Client: How does an antibody grip a helical surface crowded with carboxylates, with only a few nonpolar side chains among them? My target is a DUF3791 domain-containing protein from Bacillota.

Target: MSEKEEILFMQTRLIRLAAEEWKLSMDKVLSLFKQAKVLDYIEKAYGIFHCEGDEAVLQDVEEYIDSKGLKIHA

Starting Fv: VH: EVQLVESGGGLVQPGGSLRLSCAASGFDFEYFKIHWVRQAPGKGLEWVASIRAVGDVISYADSVKGRFTISADTSKNTAYLQMNSLRAEDTAVYYCARLLTYISEAARGLGDIFGGYWGQGTLVTVSS VL: DIQMTQSPSSLSASVGDRVTITCRASQSIKDFFAWYQQKPGKAPKLLIYSASYLQSGVPSRFSGSRSGTDFTLTISSLQPEDFATYYCQQKRGSPVTFGQGTKVEIK

Predicted starting complex, target first:
Amino acid sequence: MSEKEEILFMQTRLIRLAAEEWKLSMDKVLSLFKQAKVLDYIEKAYGIFHCEGDEAVLQDVEEYIDSKGLKIHA
Amino acid sequence: EVQLVESGGGLVQPGGSLRLSCAASGFDFEYFKIHWVRQAPGKGLEWVASIRAVGDVISYADSVKGRFTISADTSKNTAYLQMNSLRAEDTAVYYCARLLTYISEAARGLGDIFGGYWGQGTLVTVSS
Amino acid sequence: DIQMTQSPSSLSASVGDRVTITCRASQSIKDFFAWYQQKPGKAPKLLIYSASYLQSGVPSRFSGSRSGTDFTLTISSLQPEDFATYYCQQKRGSPVTFGQGTKVEIK
Repeated sequence: MSEKEEILFMQTRLIRLAAEEWKLSMDKVLSLFKQAKVLDYIEKAYGIFHCEGDEAVLQDVEEYIDSKGLKIHA
Repeated sequence: EVQLVESGGGLVQPGGSLRLSCAASGFDFEYFKIHWVRQAPGKGLEWVASIRAVGDVISYADSVKGRFTISADTSKNTAYLQMNSLRAEDTAVYYCARLLTYISEAARGLGDIFGGYWGQGTLVTVSS
Repeated sequence: DIQMTQSPSSLSASVGDRVTITCRASQSIKDFFAWYQQKPGKAPKLLIYSASYLQSGVPSRFSGSRSGTDFTLTISSLQPEDFATYYCQQKRGSPVTFGQGTKVEIK
């Protein structure tokens, strides 16, 4: 499995996990991820994220979104 | 060998400013979250701020928001803490650190690579 | 904010004793938890990460466990070099928070 495929799988898992953990619709999660460019962030940080596990990555993504001035729960 | 070296501490009057530096070596600086953690004399550890250069992810403790600014220069592998409007309660030893709290089961055993490392600390004294 | 309540604040023990230090999180933090050791005049040193995993170079007499929001550091047989202050730390949420510390002193 190529690294690009592994990154895509993590991005997909994080979208699902965010919807579940934040109790948001998939559409709201995708909109937020687009606004903050979360998928790009996951790709850039993959070297660390693949060692942390999905729940830790989601917590990091929450902090990242907050640092961009966006609110997960408005 | 992972090393973090703080500098820039000293004596400053209330309302003054000081800039701390954290020079990093032995790891891919831009990918790791760098933290500032302080310890007042005889007291416990208090987290201050963090930055991950990848993504420009910055966070602050409420006690320092609006007064302190964390930044990084990846060309120099150095993080900075600009401290403005200093108060007596900011008196502390300031550490820069990589904080290792959790890694996945599959990556366990790589603690040396992703391990938690702290600098020696630099003393900031805010006093008239 | 997630509060970390550490107990006891200090304890006295003899070499060879089994020592237990606890830390309680104010809400679920899963395994996003670490233990640190700090000696006077020195920076903290990581002992345990992911609640129960020993950092490389840490003696096996140290162990960590979690039950819900309760975290335990155990030293199975206290050695002279273990007299220090111990801190717990969480990073499930922002801000990162530490317990207030436990000073382990020689009896």

Consultant: It has to cover the nonpolar patches while giving buried acids partners to replace water. Every structure and outcome here comes from computation rather than measurement. Numbering is sequential along each chain, not by an antibody scheme.

Client: Does heavy-chain F32W + light-chain S94H make it a weaker binder?

Consultant: No, predicted binding is about unchanged. In CDR-H1, tryptophan rests against target Ile48 just as phenylalanine does. The CDR-L3 serine has no lasting contact, and histidine only grazes target Gln59 and Glu63. The starting design remains the incumbent.

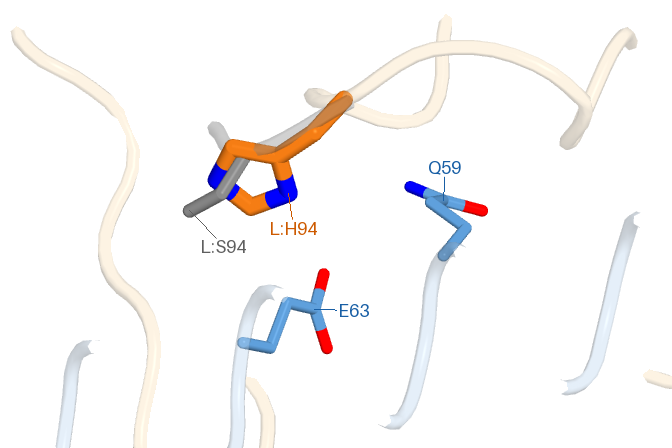
Light-chain S94H near target Gln59 and Glu63, with the old side chain gray, the new one orange and target residues blue. Dashes in these pictures mark polar contacts in a single prediction; the text counts only contacts that most of the models share.

Client: What would you expect heavy-chain R52G to do to binding, if anything?

Consultant: Probably weaken it greatly. This CDR-H2 arginine lies against target Tyr41, hydrogen-bonds to it and forms a salt bridge with Asp60. Glycine has no side chain for those jobs, which may be why the variant cannot be placed reliably.

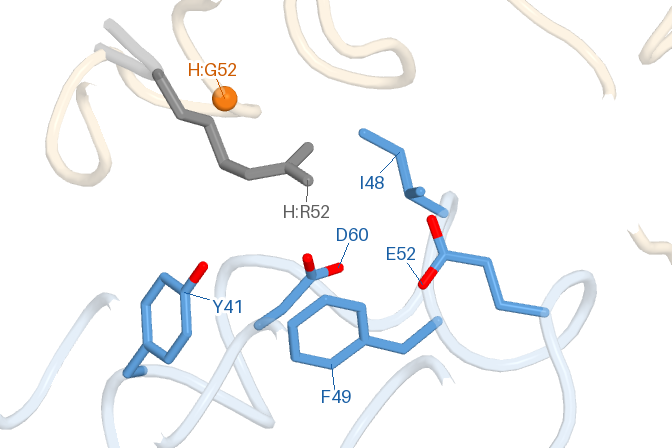
Heavy-chain R52G with target Tyr41, Ile48, Phe49, Glu52 and Asp60.

Client: Should I expect heavy-chain Y102S to leave binding intact, or change it?

Consultant: Expect it to stay about intact. The CDR-H3 tyrosine leans on target Glu52, whereas serine makes no persistent contact. Light-chain Lys30 gains a salt bridge to target Glu21, possibly compensating. The incumbent stays.

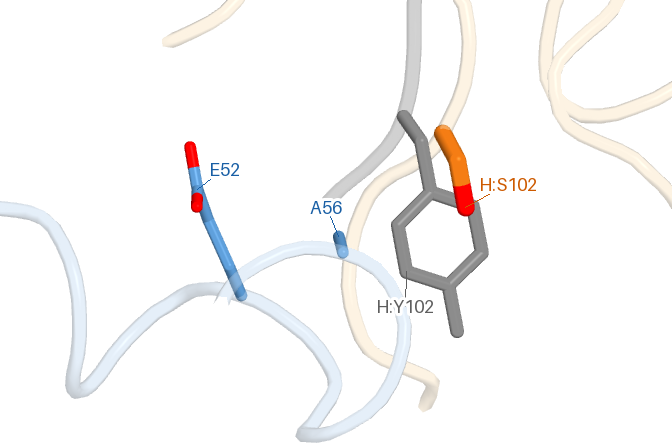
Heavy-chain Y102S with target Glu52 and Ala56.

Client: Characterise the binding outcome of light-chain F32I.

Consultant: Essentially unchanged binding is predicted, so it is not adopted. Both side chains sit against target Glu55 and Ala56, suggesting that this CDR-L1 contact needs no aromatic ring.

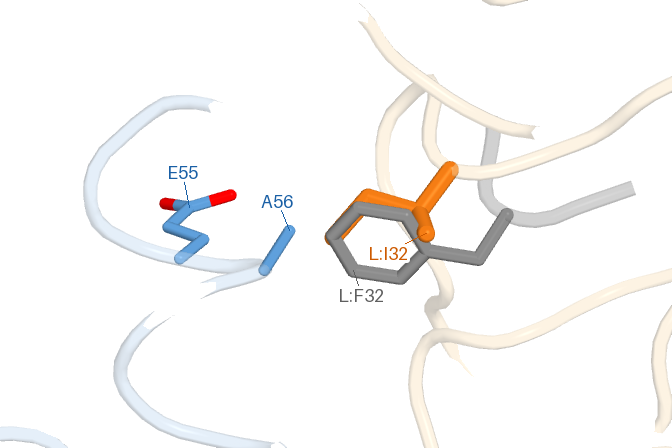
Light-chain F32I with target Glu55 and Ala56.

Client: What does heavy-chain V57I do to binding?

Consultant: It weakens predicted binding. The CDR-H2 valine nestles among target Tyr41, Glu63 and Tyr64, and with isoleucine no dependable pose emerges. The space may be too snug for another carbon.

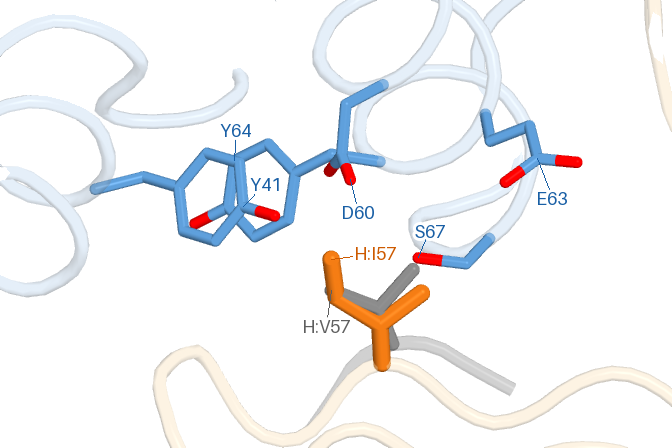
Heavy-chain V57I with target Tyr41, Glu63 and Tyr64.

Client: True or false: heavy-chain K33Q makes it a weaker binder.

Consultant: False, it is predicted to be far stronger and becomes the incumbent. In CDR-H1, lysine's salt bridges to target Asp60 and Glu63 give way to a hydrogen bond to Glu63. Heavy-chain Tyr31 gains contact with target Ala45, and heavy-chain Ser104 shifts its backbone bond from target Cys51 to Glu52. A neutral amide may cost less to strip of water than a charge, even beside acids.

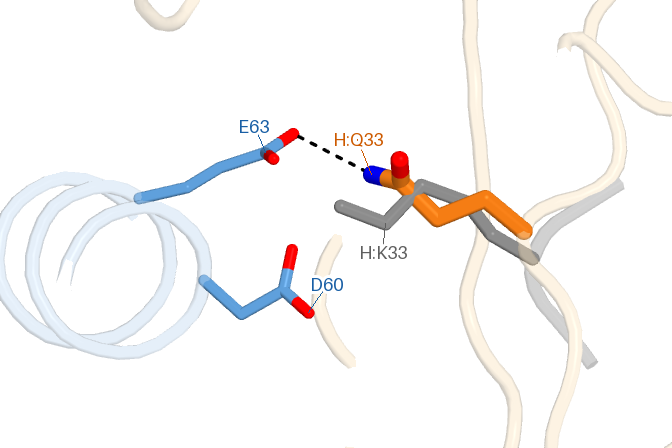
Heavy-chain K33Q with target Asp60 and Glu63.

Client: Does heavy-chain R52V + S59E weaken this incumbent?

Consultant: Yes, the prediction is far weaker binding, with no trustworthy pose. Valine cannot reproduce arginine's bonds to target Tyr41 and Asp60. Glutamate replaces a CDR-H2 serine that skims target Glu63, plausibly setting acid against acid. Their shares of the loss cannot be separated.

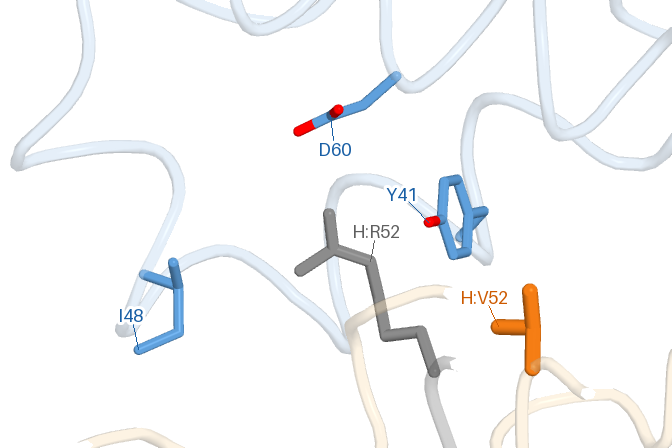
Heavy-chain R52V with target Tyr41, Ile48 and Asp60.

Client: What would you expect from heavy-chain R52K?

Consultant: Probably weaker binding. Lysine keeps the hydrogen bond to target Tyr41 and the salt bridge to Asp60, but no longer lies against the tyrosine. Heavy-chain Ser104 also loses its backbone bond to target Glu52. Arginine's broad, flat end seems to offer something beyond charge.

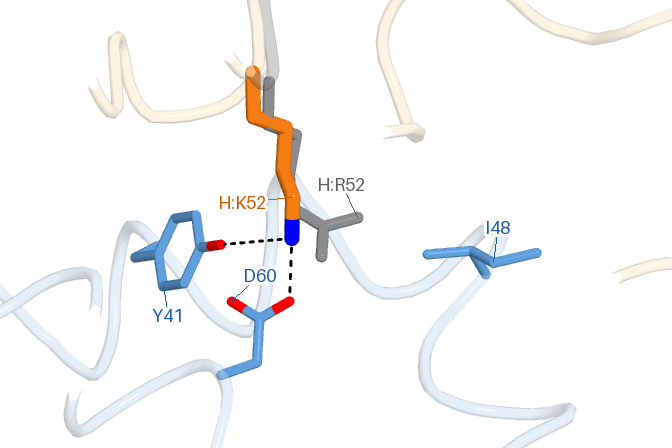
Heavy-chain R52K with target Tyr41, Ile48 and Asp60.

Client: Should I expect heavy-chain Q33K + L110G to leave binding intact, or change it?

Consultant: Expect a change for the worse. Lysine regains its salt bridges to target Asp60 and Glu63, but light-chain Lys91 loses its own to that glutamate, hinting at competition. Glycine also removes the CDR-H3 leucine's contact with target Cys51. Either mutation could contribute.

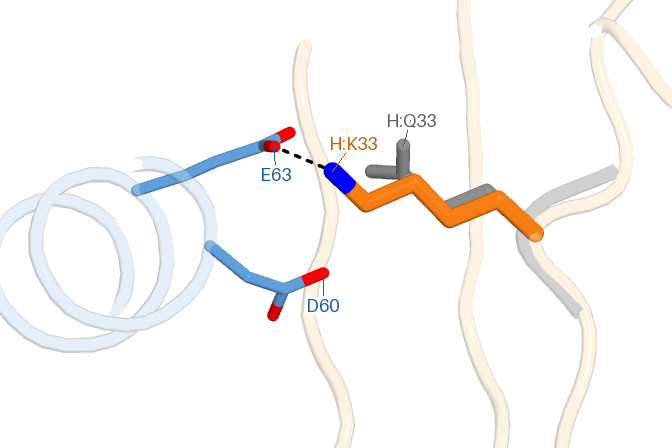
Heavy-chain Q33K with target Asp60 and Glu63.

Client: Characterise the outcome of light-chain P95T.

Consultant: Improved binding is predicted, and it joins heavy-chain K33Q in the incumbent. Neither proline nor threonine steadily touches the target. Nearby in CDR-L3, however, light-chain Gly93 gains a backbone hydrogen bond to target Gln59, and light-chain Ser94 bonds to target Asp66. Removing proline's ring may let the loop settle against the helix.

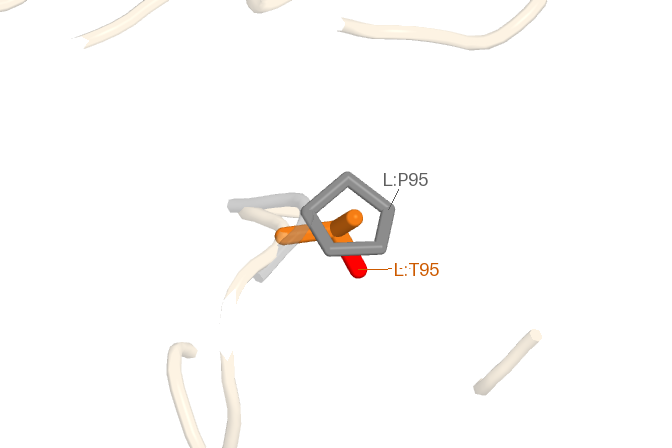
Light-chain P95T, with no target residue near enough to draw.

Client: What does heavy-chain V57W + light-chain K30R do to binding?

Consultant: It sharply weakens predicted binding and leaves the pose uncertain. Arginine could in principle preserve the CDR-L1 lysine's salt bridge to target Glu21. Tryptophan probably overfills valine's niche among target Tyr41, Glu63 and Tyr64. That fits the isoleucine result, though this variant isolates neither mutation.

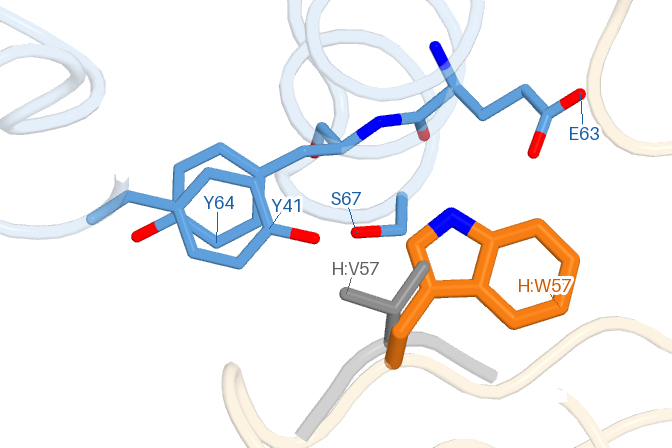
Heavy-chain V57W with target Tyr41, Glu63, Tyr64 and Ser67.

Client: True or false: heavy-chain Y102I + S104E makes it a weaker binder.

Consultant: True, it is predicted to be much weaker, without a convincing pose. In the incumbent's CDR-H3, the tyrosine covers target Glu55 and Ala56, while the serine hydrogen-bonds to the target backbone at Glu52, Gly53, Glu55 and Ala56, and to Glu55's side chain. Glutamate could bring crowding and repulsion there, although losing the tyrosine may also matter.

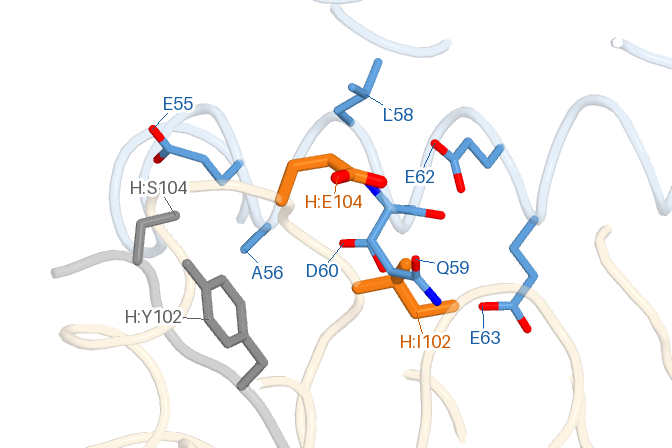
Heavy-chain Y102I + S104E laid onto the incumbent's pose, with target Glu55, Ala56, Gln59 and Asp60.

Client: Does heavy-chain G55S weaken binding?

Consultant: Yes, severely, according to the prediction. The CDR-H2 glycine's backbone hydrogen-bonds to target Lys68, while serine instead presses against target Tyr41 and Tyr64. Heavy-chain Arg52 loses its hydrogen bond to target Tyr41, and heavy-chain Val54 leaves target Ala45. Even a small side chain appears to unseat this loop.

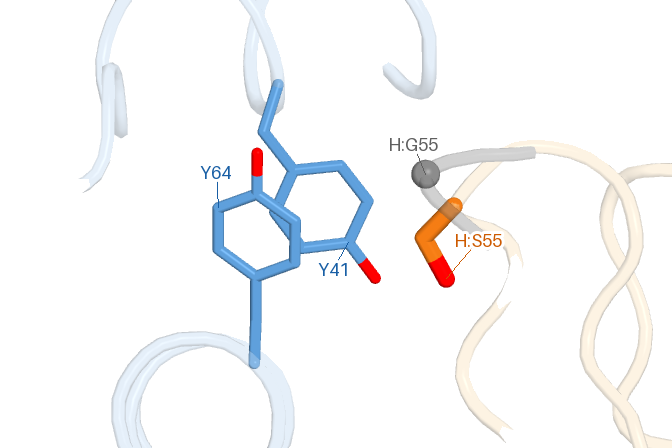
Heavy-chain G55S with target Tyr41 and Tyr64.

Client: What would you expect heavy-chain L110R + light-chain F32R to do to binding?

Consultant: Probably strengthen it, and both enter the incumbent. The light-chain arginine hydrogen-bonds to target Gln59, which phenylalanine merely rests against. The heavy-chain arginine has no stable contact, but heavy-chain Ile113 takes over from leucine on target Cys51, and heavy-chain Tyr102 gains a hydrogen bond to target Glu55. Added positive charge may suit this acidic surface, but neither mutation can be credited alone.

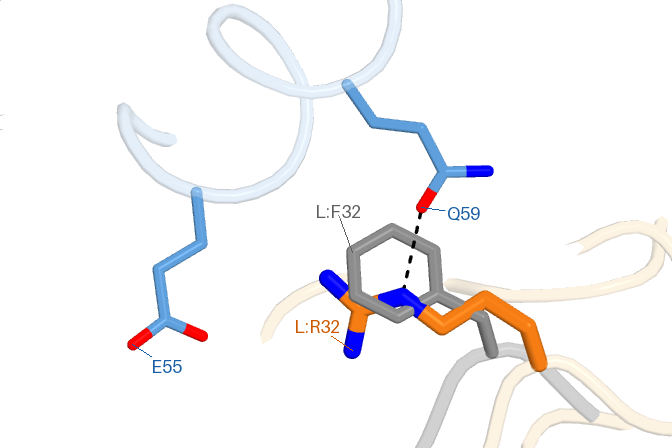
Light-chain F32R with target Glu55 and Gln59.

Client: Should I expect heavy-chain F114I + light-chain R92H to leave binding intact, or change it?

Consultant: Expect a large change for the worse. The CDR-H3 phenylalanine spans target Ile48, Cys51 and Glu52, and isoleucine holds none of them. In CDR-L3, histidine simply sits against target Gln59, giving up arginine's backbone bond to it and salt bridge to Glu62. Either loss could be responsible.

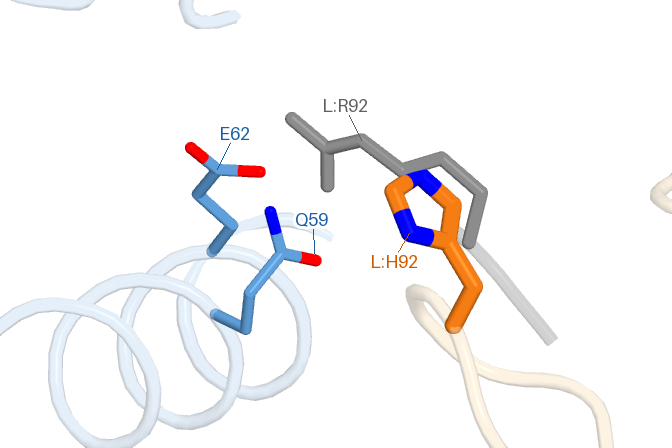
Light-chain R92H with target Gln59 and Glu62.

Client: Which design comes out best overall?

Consultant: The one carrying heavy-chain K33Q + L110R and light-chain F32R + P95T. It is predicted to bind far better than the start, with a confidently modelled interface.

Final design: VH: EVQLVESGGGLVQPGGSLRLSCAASGFDFEYFQIHWVRQAPGKGLEWVASIRAVGDVISYADSVKGRFTISADTSKNTAYLQMNSLRAEDTAVYYCARLLTYISEAARGRGDIFGGYWGQGTLVTVSS VL: DIQMTQSPSSLSASVGDRVTITCRASQSIKDRFAWYQQKPGKAPKLLIYSASYLQSGVPSRFSGSRSGTDFTLTISSLQPEDFATYYCQQKRGSTVTFGQGTKVEIK

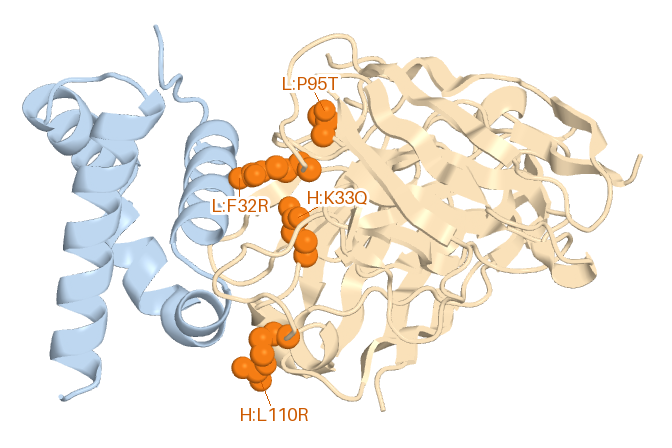
The final complex, with the target pale blue, the binder pale orange and side chains that differ from the start as orange spheres.

Client: What does this target want from a binder?

Consultant: The predictions favor a closely fitted CDR-H2, with heavy-chain Arg52 paired to target Asp60, heavy-chain Gly55 bonding through its backbone to target Lys68, and compact heavy-chain Val57 against target Tyr41 and Tyr64. Aromatic heavy-chain residues at 31, 32 and 114 cover the patch around target Ile48.

Along the acidic helix, they favor neutral heavy-chain Gln33 at target Glu63 and small heavy-chain Ser104 against the target backbone. The preferred light chain has threonine rather than proline at 95, and uses Arg32, Lys91, Arg92 and Ser94 for polar bonds to target Gln59, Glu62, Glu63 and Asp66.

They argue against replacing heavy-chain Arg52 or enlarging heavy-chain positions 55 and 57. Less certainly, because those mutations come in pairs, they disfavor acids at heavy-chain 59 and 104, and replacing heavy-chain Phe114 or light-chain Arg92. Positive charge appears useful only in the right places, so avoid assuming that every target carboxylate needs another lysine beside it.